# Side-chain swaps in a minibinder against a Bacillales decarboxylase

A lone tryptophan stands out among the charged and greasy side chains of this mostly helical site on the target, 2-oxo-4-hydroxy-4-carboxy-5-ureidoimidazoline decarboxylase from Bacillales. The binder has 72 residues and three helices.

Target sequence: MISDLNSINELNKVEFIEKLGWVYEHSPWIAERSWEYKPFISLEDLKQKMEVVVQNASLSEQLQLIKSHPDLAARIDMAEASVKEQSAAGLNSLSPDEYEEFHALNNQYKEKFGFPFIFAVRGSDKAVIKAEMKRRIGLDQANELKEAIKQIHLIASHRLSDFIN

Starting binder: QSSSSSSIAGLIEFFETVIPGLVYMQKVMPDPEIREELRRIAEKLKRFRDNTDNPNAIEYYNKYIAEIEAVL

Folding the sequences together gives this model.
């Protein structure tokens, strides 16, 4: 249905929320508010206008957006359980030391910032994820809030690119 | 690939982008091939859930299963 920009610009508000409300995790209000910025002149314009909606949102709304994502421990545990079930199929799991290190970093991060660590993992590996955790644990609260929002924008951008075109 | 790094990252990407993308594609433009793929994924997730004791994993398997089943 939404395969190009012209179809997106023809959607009414209800249709727009239905079709794009998933792009930001559990946060259809972003699509709802973005609809008011029609017409979109490009996919990049749509991405930017959704980003502006998030940037203009209250701190409480931004924190709720961040907190709607699973924390890294849950993501690692689910991925590791999935790797173990598929290990006869040739997938690799974390070593015990790697597993414990990811959980320790996750606990440090959450204790410091009070919200889950978010990272757009496309094109990354566990070494990159770990390096980013260590770097971002060193940031102050305001700069880490900006980084978390940046990663959420990247996830949304990947979803828009995969779905539209 | 002997490195576990790409397997873990690949599965995180699968759960966080591929599954939600397929769910929303099926929701907005139903397609028999997407429905069948989602059905197979849900069956796999149920098997994974039933074979682990990890409560974090179980919680998120159930979350993704529920999201998939809502569009089947």
């Amino acid at each position: 249905m939404i395969s190009d920009l012209n179809s997106i610009n023809e959607l009414n508000k209800v249709e727009f929320i239905e079709k794009l409300g998933w792009v930001y995790e559990h946060s259809p209000w972003i699509a709802e508010r973005s609809w008011e910025y029609k017409p979109f002149i490009s996919l990049e314009d749509l991405k930017q206008k959704m980003e502006v909606v998030v940037q203009n949102a209250s701190l409480s709304e931004q924190l709720q957006l961040i907190k709607s994502h699973p924390d890294l421990a849950a993501r690692i545990d689910m991925a590791e359980a999935s790797v173990k079930e598929q290990s006869a199929a040739g997938l690799n799991s974390l070593s015990p030391d790697e597993y414990e290190e990811f959980h320790a970093l996750n606990n440090q991060y959450k204790e410091k910032f009070g919200f889950p660590f978010i990272f757009a993992v496309r094109g990354s590996d566990k070494a990159v994820i770990k390096a980013e955790m260590k770097r971002r644990i060193g940031l102050d609260q305001a700069n880490e809030l900006k980084e978390a929002i940046k990663q959420i924008h990247l996830i949304a951008s990947h979803r828009l690119s995969d779905f539209i075109n | 690939q002997s490195s576990s790094s790409s397997s873990i990252a690949g599965l995180i990407e699968f759960f966080e982008t591929v599954i939600p993308g397929l769910v929303y594609m099926q929701k907005v433009m139903p397609d028999p091939e997407i429905r069948e793929e989602l059905r197979r994924i849900a069956e796999k997730l149920k098997r994974f859930r039933d074979n682990t004791d990890n409560p974090n994993a179980i919680e998120y398997y159930n979350k993704y299963i529920a999201e998939i089943e809502a569009v089947l």

All structures and outcomes here come from computation, not experiment. Each variant is compared with the template, the best design so far. Swaps are always in the binder, and target residues are labelled as such. The first template, the starting binder, cannot be placed reliably on the target.

## E13->I/N56->F

This variant is predicted to underperform the template. It trades polar side chains in helices 1 and 3 for hydrophobic ones, but neither design docks convincingly, so contacts cannot explain the loss.

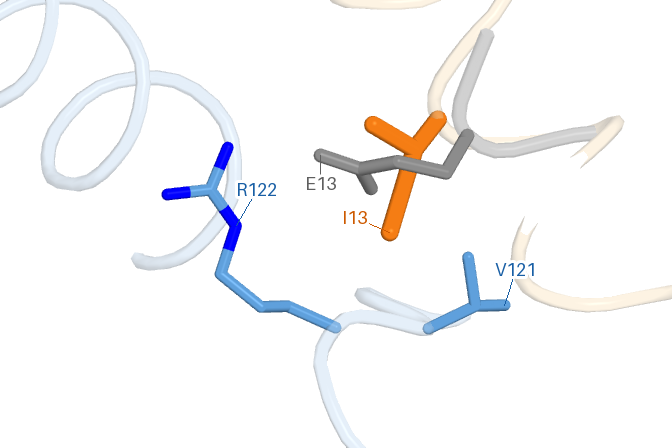
E13->I near target V121 and R122, with the old side chain gray, the new one orange and target residues blue. In every panel, a dashed line is a polar contact in that particular model; the text follows the consensus of the predictions, so the two can differ.

## E13->D/E16->Q/F48->W

The computed result is parity, so the template stays. In the variant's model, D13 forms a salt bridge with target R122, Q16 meets target I155 and R159, and W48 in helix 2 hydrogen-bonds to target E85. These plausible contacts bring no clear advantage here.

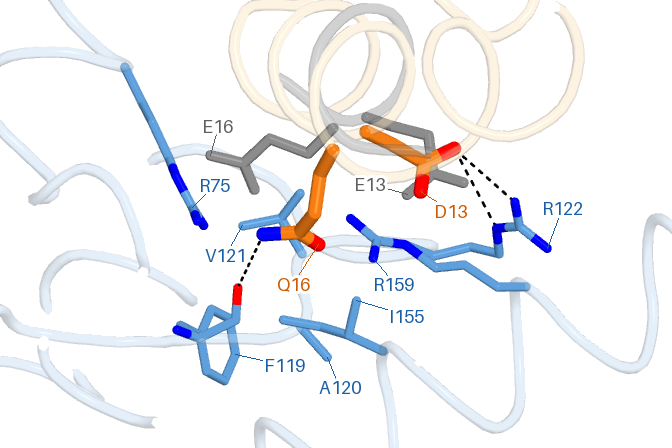
E16->Q and E13->D with target R75, R122, I155 and R159.

## K44->G/N54->D

With these swaps, the modelled complex seems more loosely bound. Glycine may destabilize helix 2, and the loop gains a negative charge, but there is no dependable pose to link either to the loss.

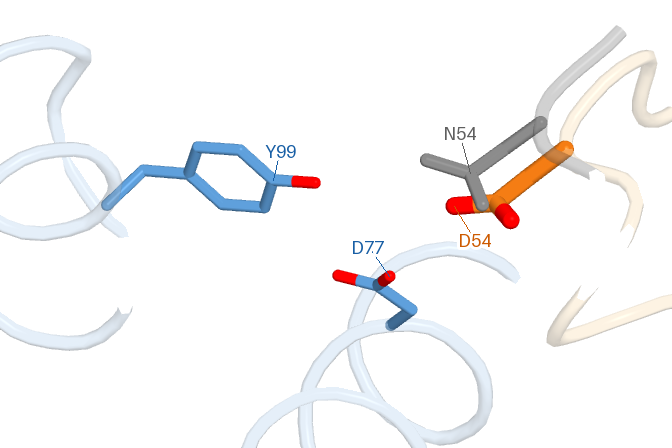
N54->D with target D77 and Y99.

## S5->F/A9->V

This variant is expected to bind more avidly and becomes the template. The binder now has a defined position: F5, in the opening loop, lies against target L94, D125, K126 and I129, while V9 in helix 1 touches target V121. Added nonpolar surface probably helps seat this end, though neither swap is tested alone.

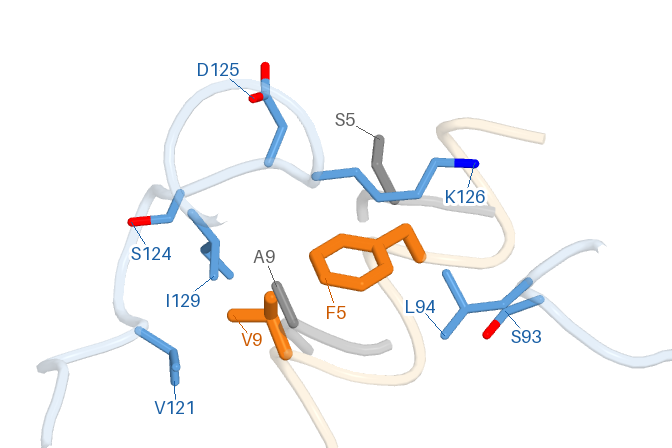
S5->F and A9->V with target L94, V121, K126 and I129.

## T17->F/N56->F/Y60->W

This combination is predicted to be a far weaker binder. In the template, T17 rests on target R159 and D162, N56 hydrogen-bonds to target D77, and Y60 covers target P70 and M78. With all three enlarged, no reliable pose remains, perhaps because the rings do not fit.

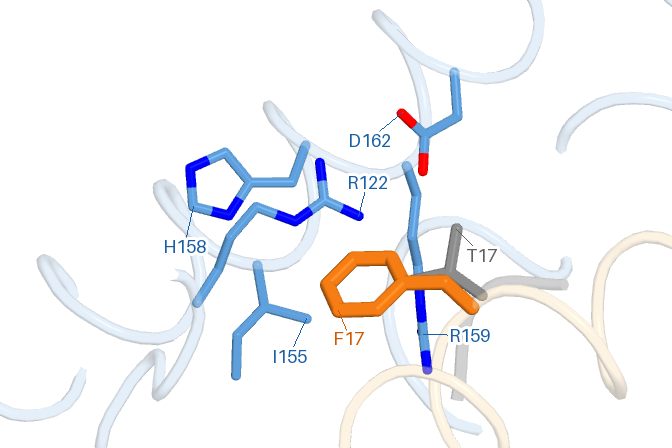
T17->F with target H158, R159 and D162.

## V9->F

Calculations indicate that this swap is neutral toward complex formation, so valine stays. Phenylalanine reaches beyond target V121 to target I76, F102, K126 and I129, but binder F5 loses target L94 and D125. The gains and losses may cancel.

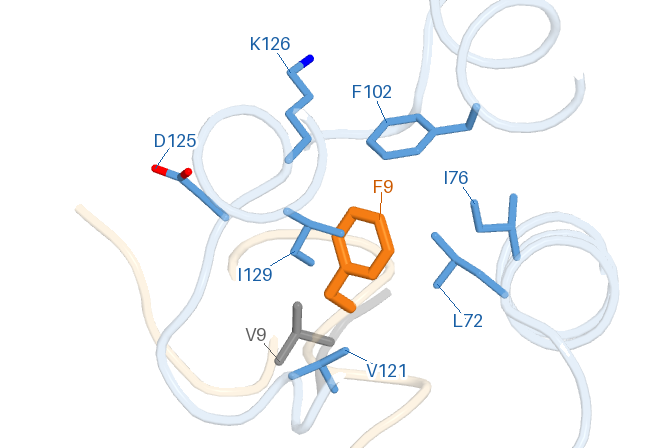
V9->F with target I76, F102, V121 and I129.

## E13->D/T17->V/K63->W

This variant outperforms the template in predicted binding and replaces it. The shorter D13 keeps the salt bridge to target R122. V17, similar in shape to threonine but nonpolar, adds target H158 to that position's partners. In helix 3, W63 gives up lysine's salt bridge with target E25 and leans on target H26. Better packing is a reasonable explanation, with the credit unresolved among the three.

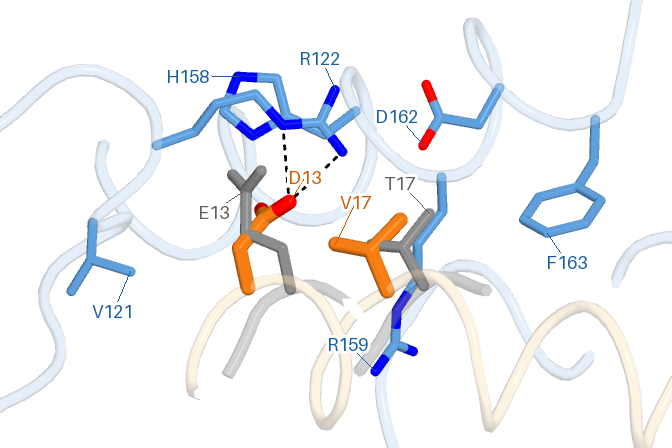
T17->V and E13->D with target R122, H158, R159 and D162.

## I8->Q/I12->D/T52->V

The modelled result is a large loss, with no trustworthy pose. In the template, I8 contacts target A79, E80 and L94, I12 nestles among target R75, I76, A79 and V121, and loop residue T52 touches target A81. Burying polar groups where the isoleucines sit is probably costly, especially a charged aspartate.

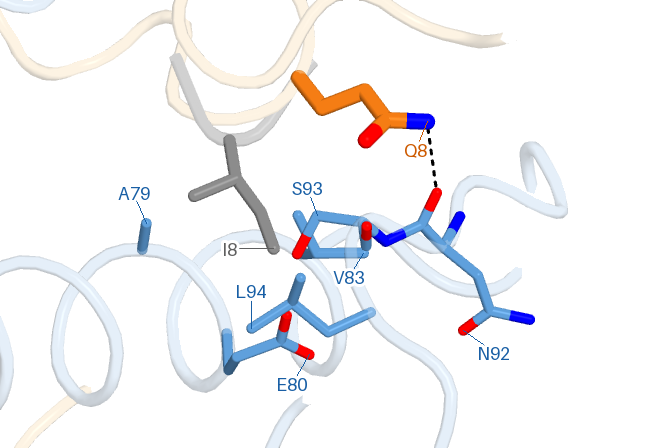
I8->Q with target A79, E80 and L94.

## E16->Q/Y24->Q/M29->E

With these swaps, the predicted complex seems more tightly bound, and all three carry forward. Q16 exchanges a salt bridge with target R75 for a hydrogen bond to the backbone of target F119. Unlike a carboxylate, an amide can donate hydrogen bonds, which may suit this spot. Q24 keeps tyrosine's contacts with target W22 and the target E18 backbone, sheds others and picks up target I2. Loop position 29 has no steady partner before or after.

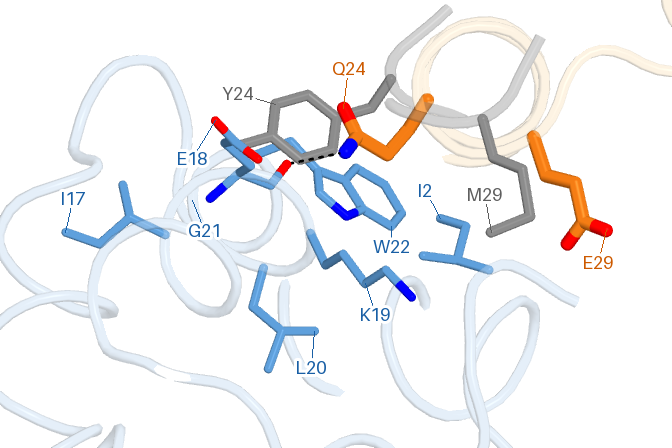
Y24->Q and M29->E with target I2, E18 and W22.

## L22->E/Y61->Q

This variant is computed to be a much weaker binder and no longer docks reliably. The template's Y61 lies over target M78 and A81 and hydrogen-bonds to target S82, so removing the ring may strip useful packing. L22 only grazes target F163, and a charge there might instead disturb the binder's own fold.

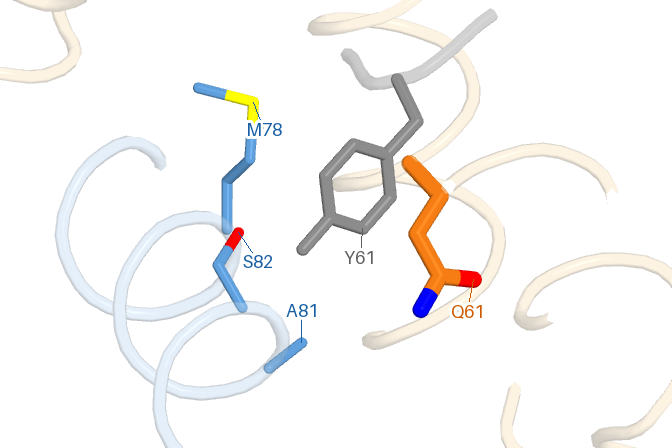
Y61->Q laid onto the earlier design's pose, with target M78, A81 and S82.

## F5->E/F15->D/G21->Q

Calculations indicate that these swaps strongly disfavor complex formation. D15 still touches target M78 and gains a salt bridge with target R75, while Q21 bonds to the backbone of target D162. However, binder Q24 and M25 lose target I2. The new polar contacts may not repay the lost ring at 15 or the added bulk at 21. By now F5 has no steady target contact, and E5 finds none.

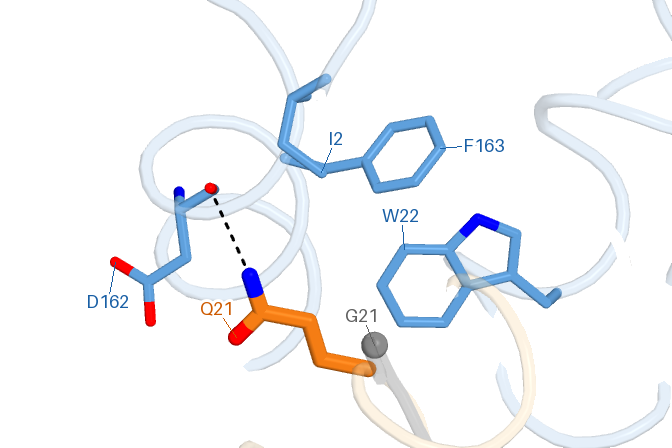
G21->Q with target I2, W22, D162 and F163.

## F5->S/V17->L/R47->M

This variant is predicted to underperform the template. R47 in helix 2 forms a salt bridge with target E85, which methionine merely brushes. L17 keeps target H158 but trades target R159 for target R122, and position 5 stays unengaged. The lost charge pair is a plausible contributor.

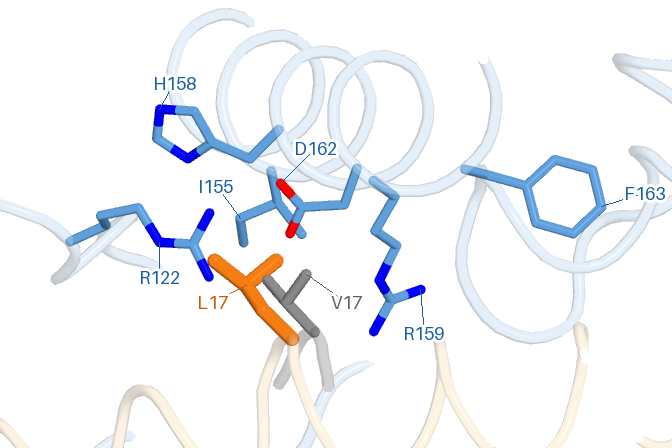
V17->L with target R122, H158 and R159.

## F48->W

The computed result is a gain, making this the new template. Tryptophan preserves phenylalanine's packing against target S82, E85 and Q86 and adds a hydrogen bond to target E85. The indole NH, a donor that phenylalanine lacks, probably explains the benefit. The same swap appears in the earlier neutral trio, so its value may depend on the rest of the binder.

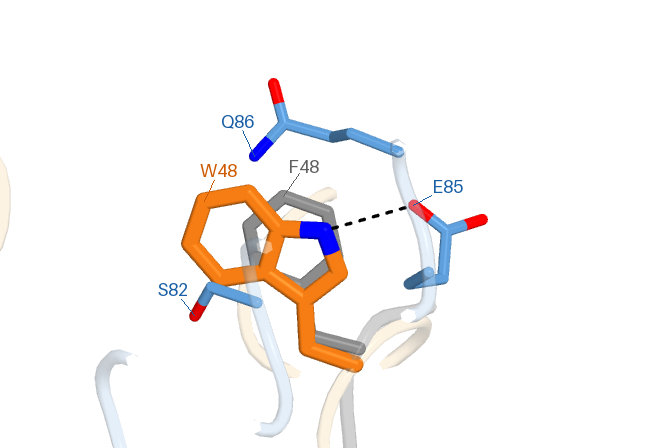
F48->W with target S82, E85 and Q86.

## F5->Y/I8->K/Q16->F

With these swaps, the modelled complex seems looser. K8 abandons isoleucine's contacts with target A79 and L94. F16 reaches target P70 and R75 but cannot hydrogen-bond to the target F119 backbone, and binder V9 and I12 both lose target V121. Y5 stays off the target, so poorer seating of helix 1 is the likelier cause.

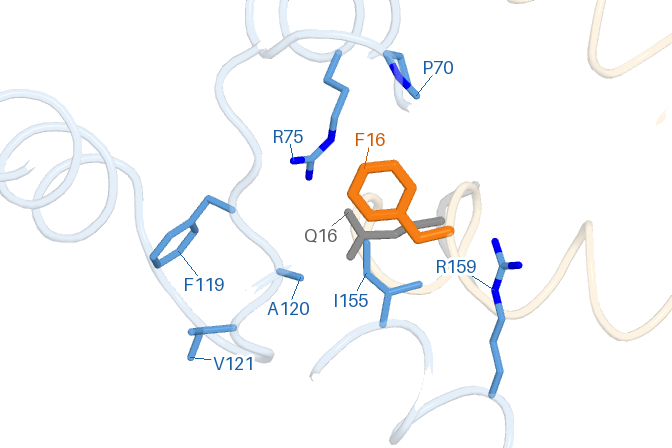
Q16->F with target P70, R75, F119 and I155.

## G21->S/L22->E/M25->G

This variant is expected to bind far less avidly, and its placement becomes uncertain. G21 and L22 make only glancing contact in the template, but M25 rests on target M1, I2 and F163. Glycine removes that side chain and may weaken the helix. Both variants containing L22->E fare badly, though neither isolates it.

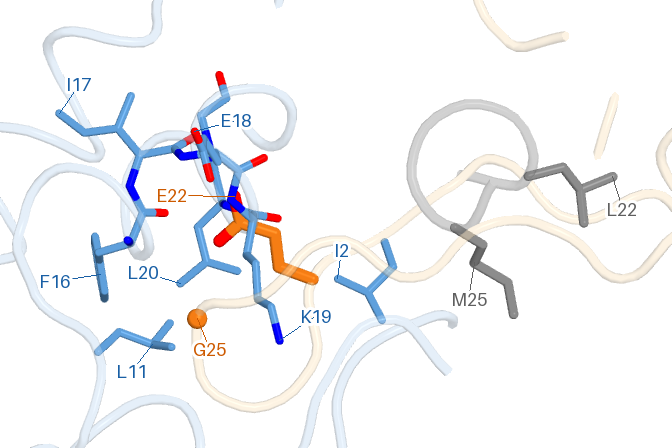
M25->G and L22->E laid onto the earlier design's pose, with target I2, E18 and K19.

## G21->F

This single swap gives a much weaker predicted binder. The ring presses on target W22, D162 and F163, where glycine makes little contact, while binder Q24 loses target I2 and distant binder A57 loses target D77. Bulk here probably shifts the binder, which fits the losses in the variants carrying serine or glutamine at 21.

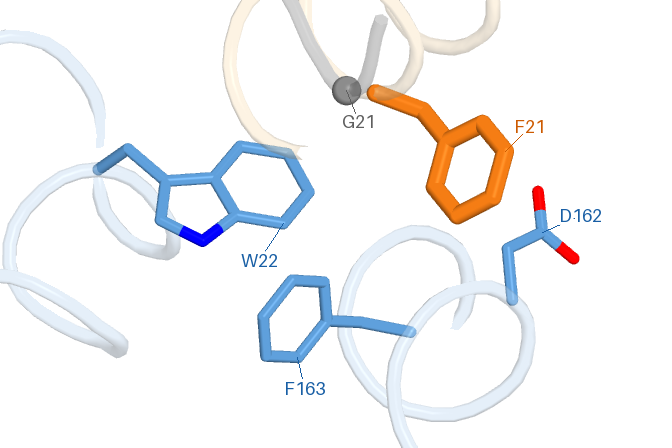
G21->F with target W22, D162 and F163.

## G10->D/M25->R/Y61->F

Calculations indicate that this trio favors complex formation, and it is kept. R25 loses target M1 but retains target I2 and F163 and adds a hydrogen bond to the target D162 backbone, as suits a long chain with a polar tip. F61 still covers target M78 and A81 without tyrosine's hydrogen bonds, suggesting that the ring matters more than the hydroxyl. D10 has no steady partner. Elsewhere, binder Q16 gains a bond to the target V121 backbone. No single swap can be credited.

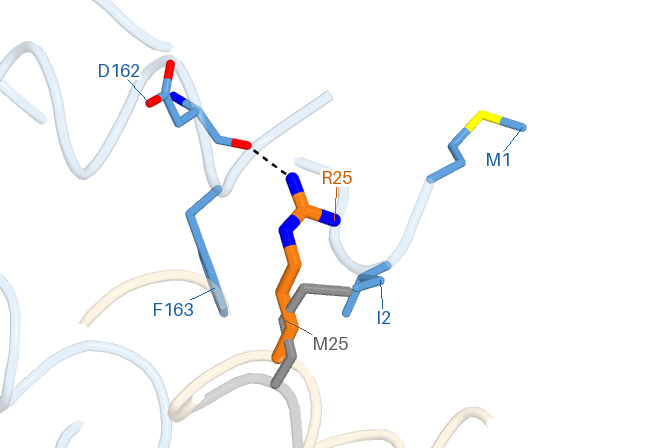
M25->R with target M1, I2, D162 and F163.

## The final design and what this target wants

That last variant is the best overall, with far better predicted binding than the start and a confidently modelled interface.

Final binder: QSSSFSSIVDLIDFFQVVIPGLVQRQKVEPDPEIREELRRIAEKLKRWRDNTDNPNAIEYFNWYIAEIEAVL

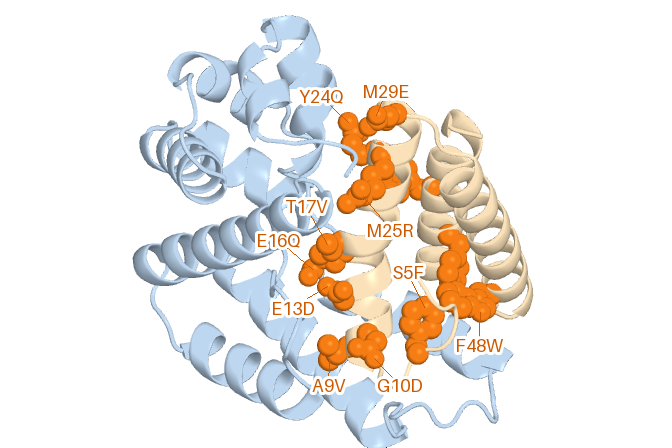
The final complex, with the target pale blue, the binder pale orange and side chains that differ from the start as orange spheres.

Helix 1 carries most of the interface. The predictions favor hydrophobic side chains at binder positions 8, 9, 12 and 15, facing target M78, A79, L94 and V121. They also favor an acid at 13 for target R122, an amide at 16 for the target backbone, and a compact valine at 17. Near target W22 and F163, the preferred arrangement is glycine at 21, with Q24 and R25 reaching for backbone hydrogen bonds.

On helix 2, the models favor R47 and W48 engaging target E85. On helix 3, they favor aromatic rings at 60, 61 and 64 around target M78, with W63 against target H26.

The clearest thing to avoid is bulk at 21. Evidence from combined swaps also argues against polar replacements at 8, 12, 15 and 61, larger residues at 17, an acid at 22, and losing the positive charge at 47.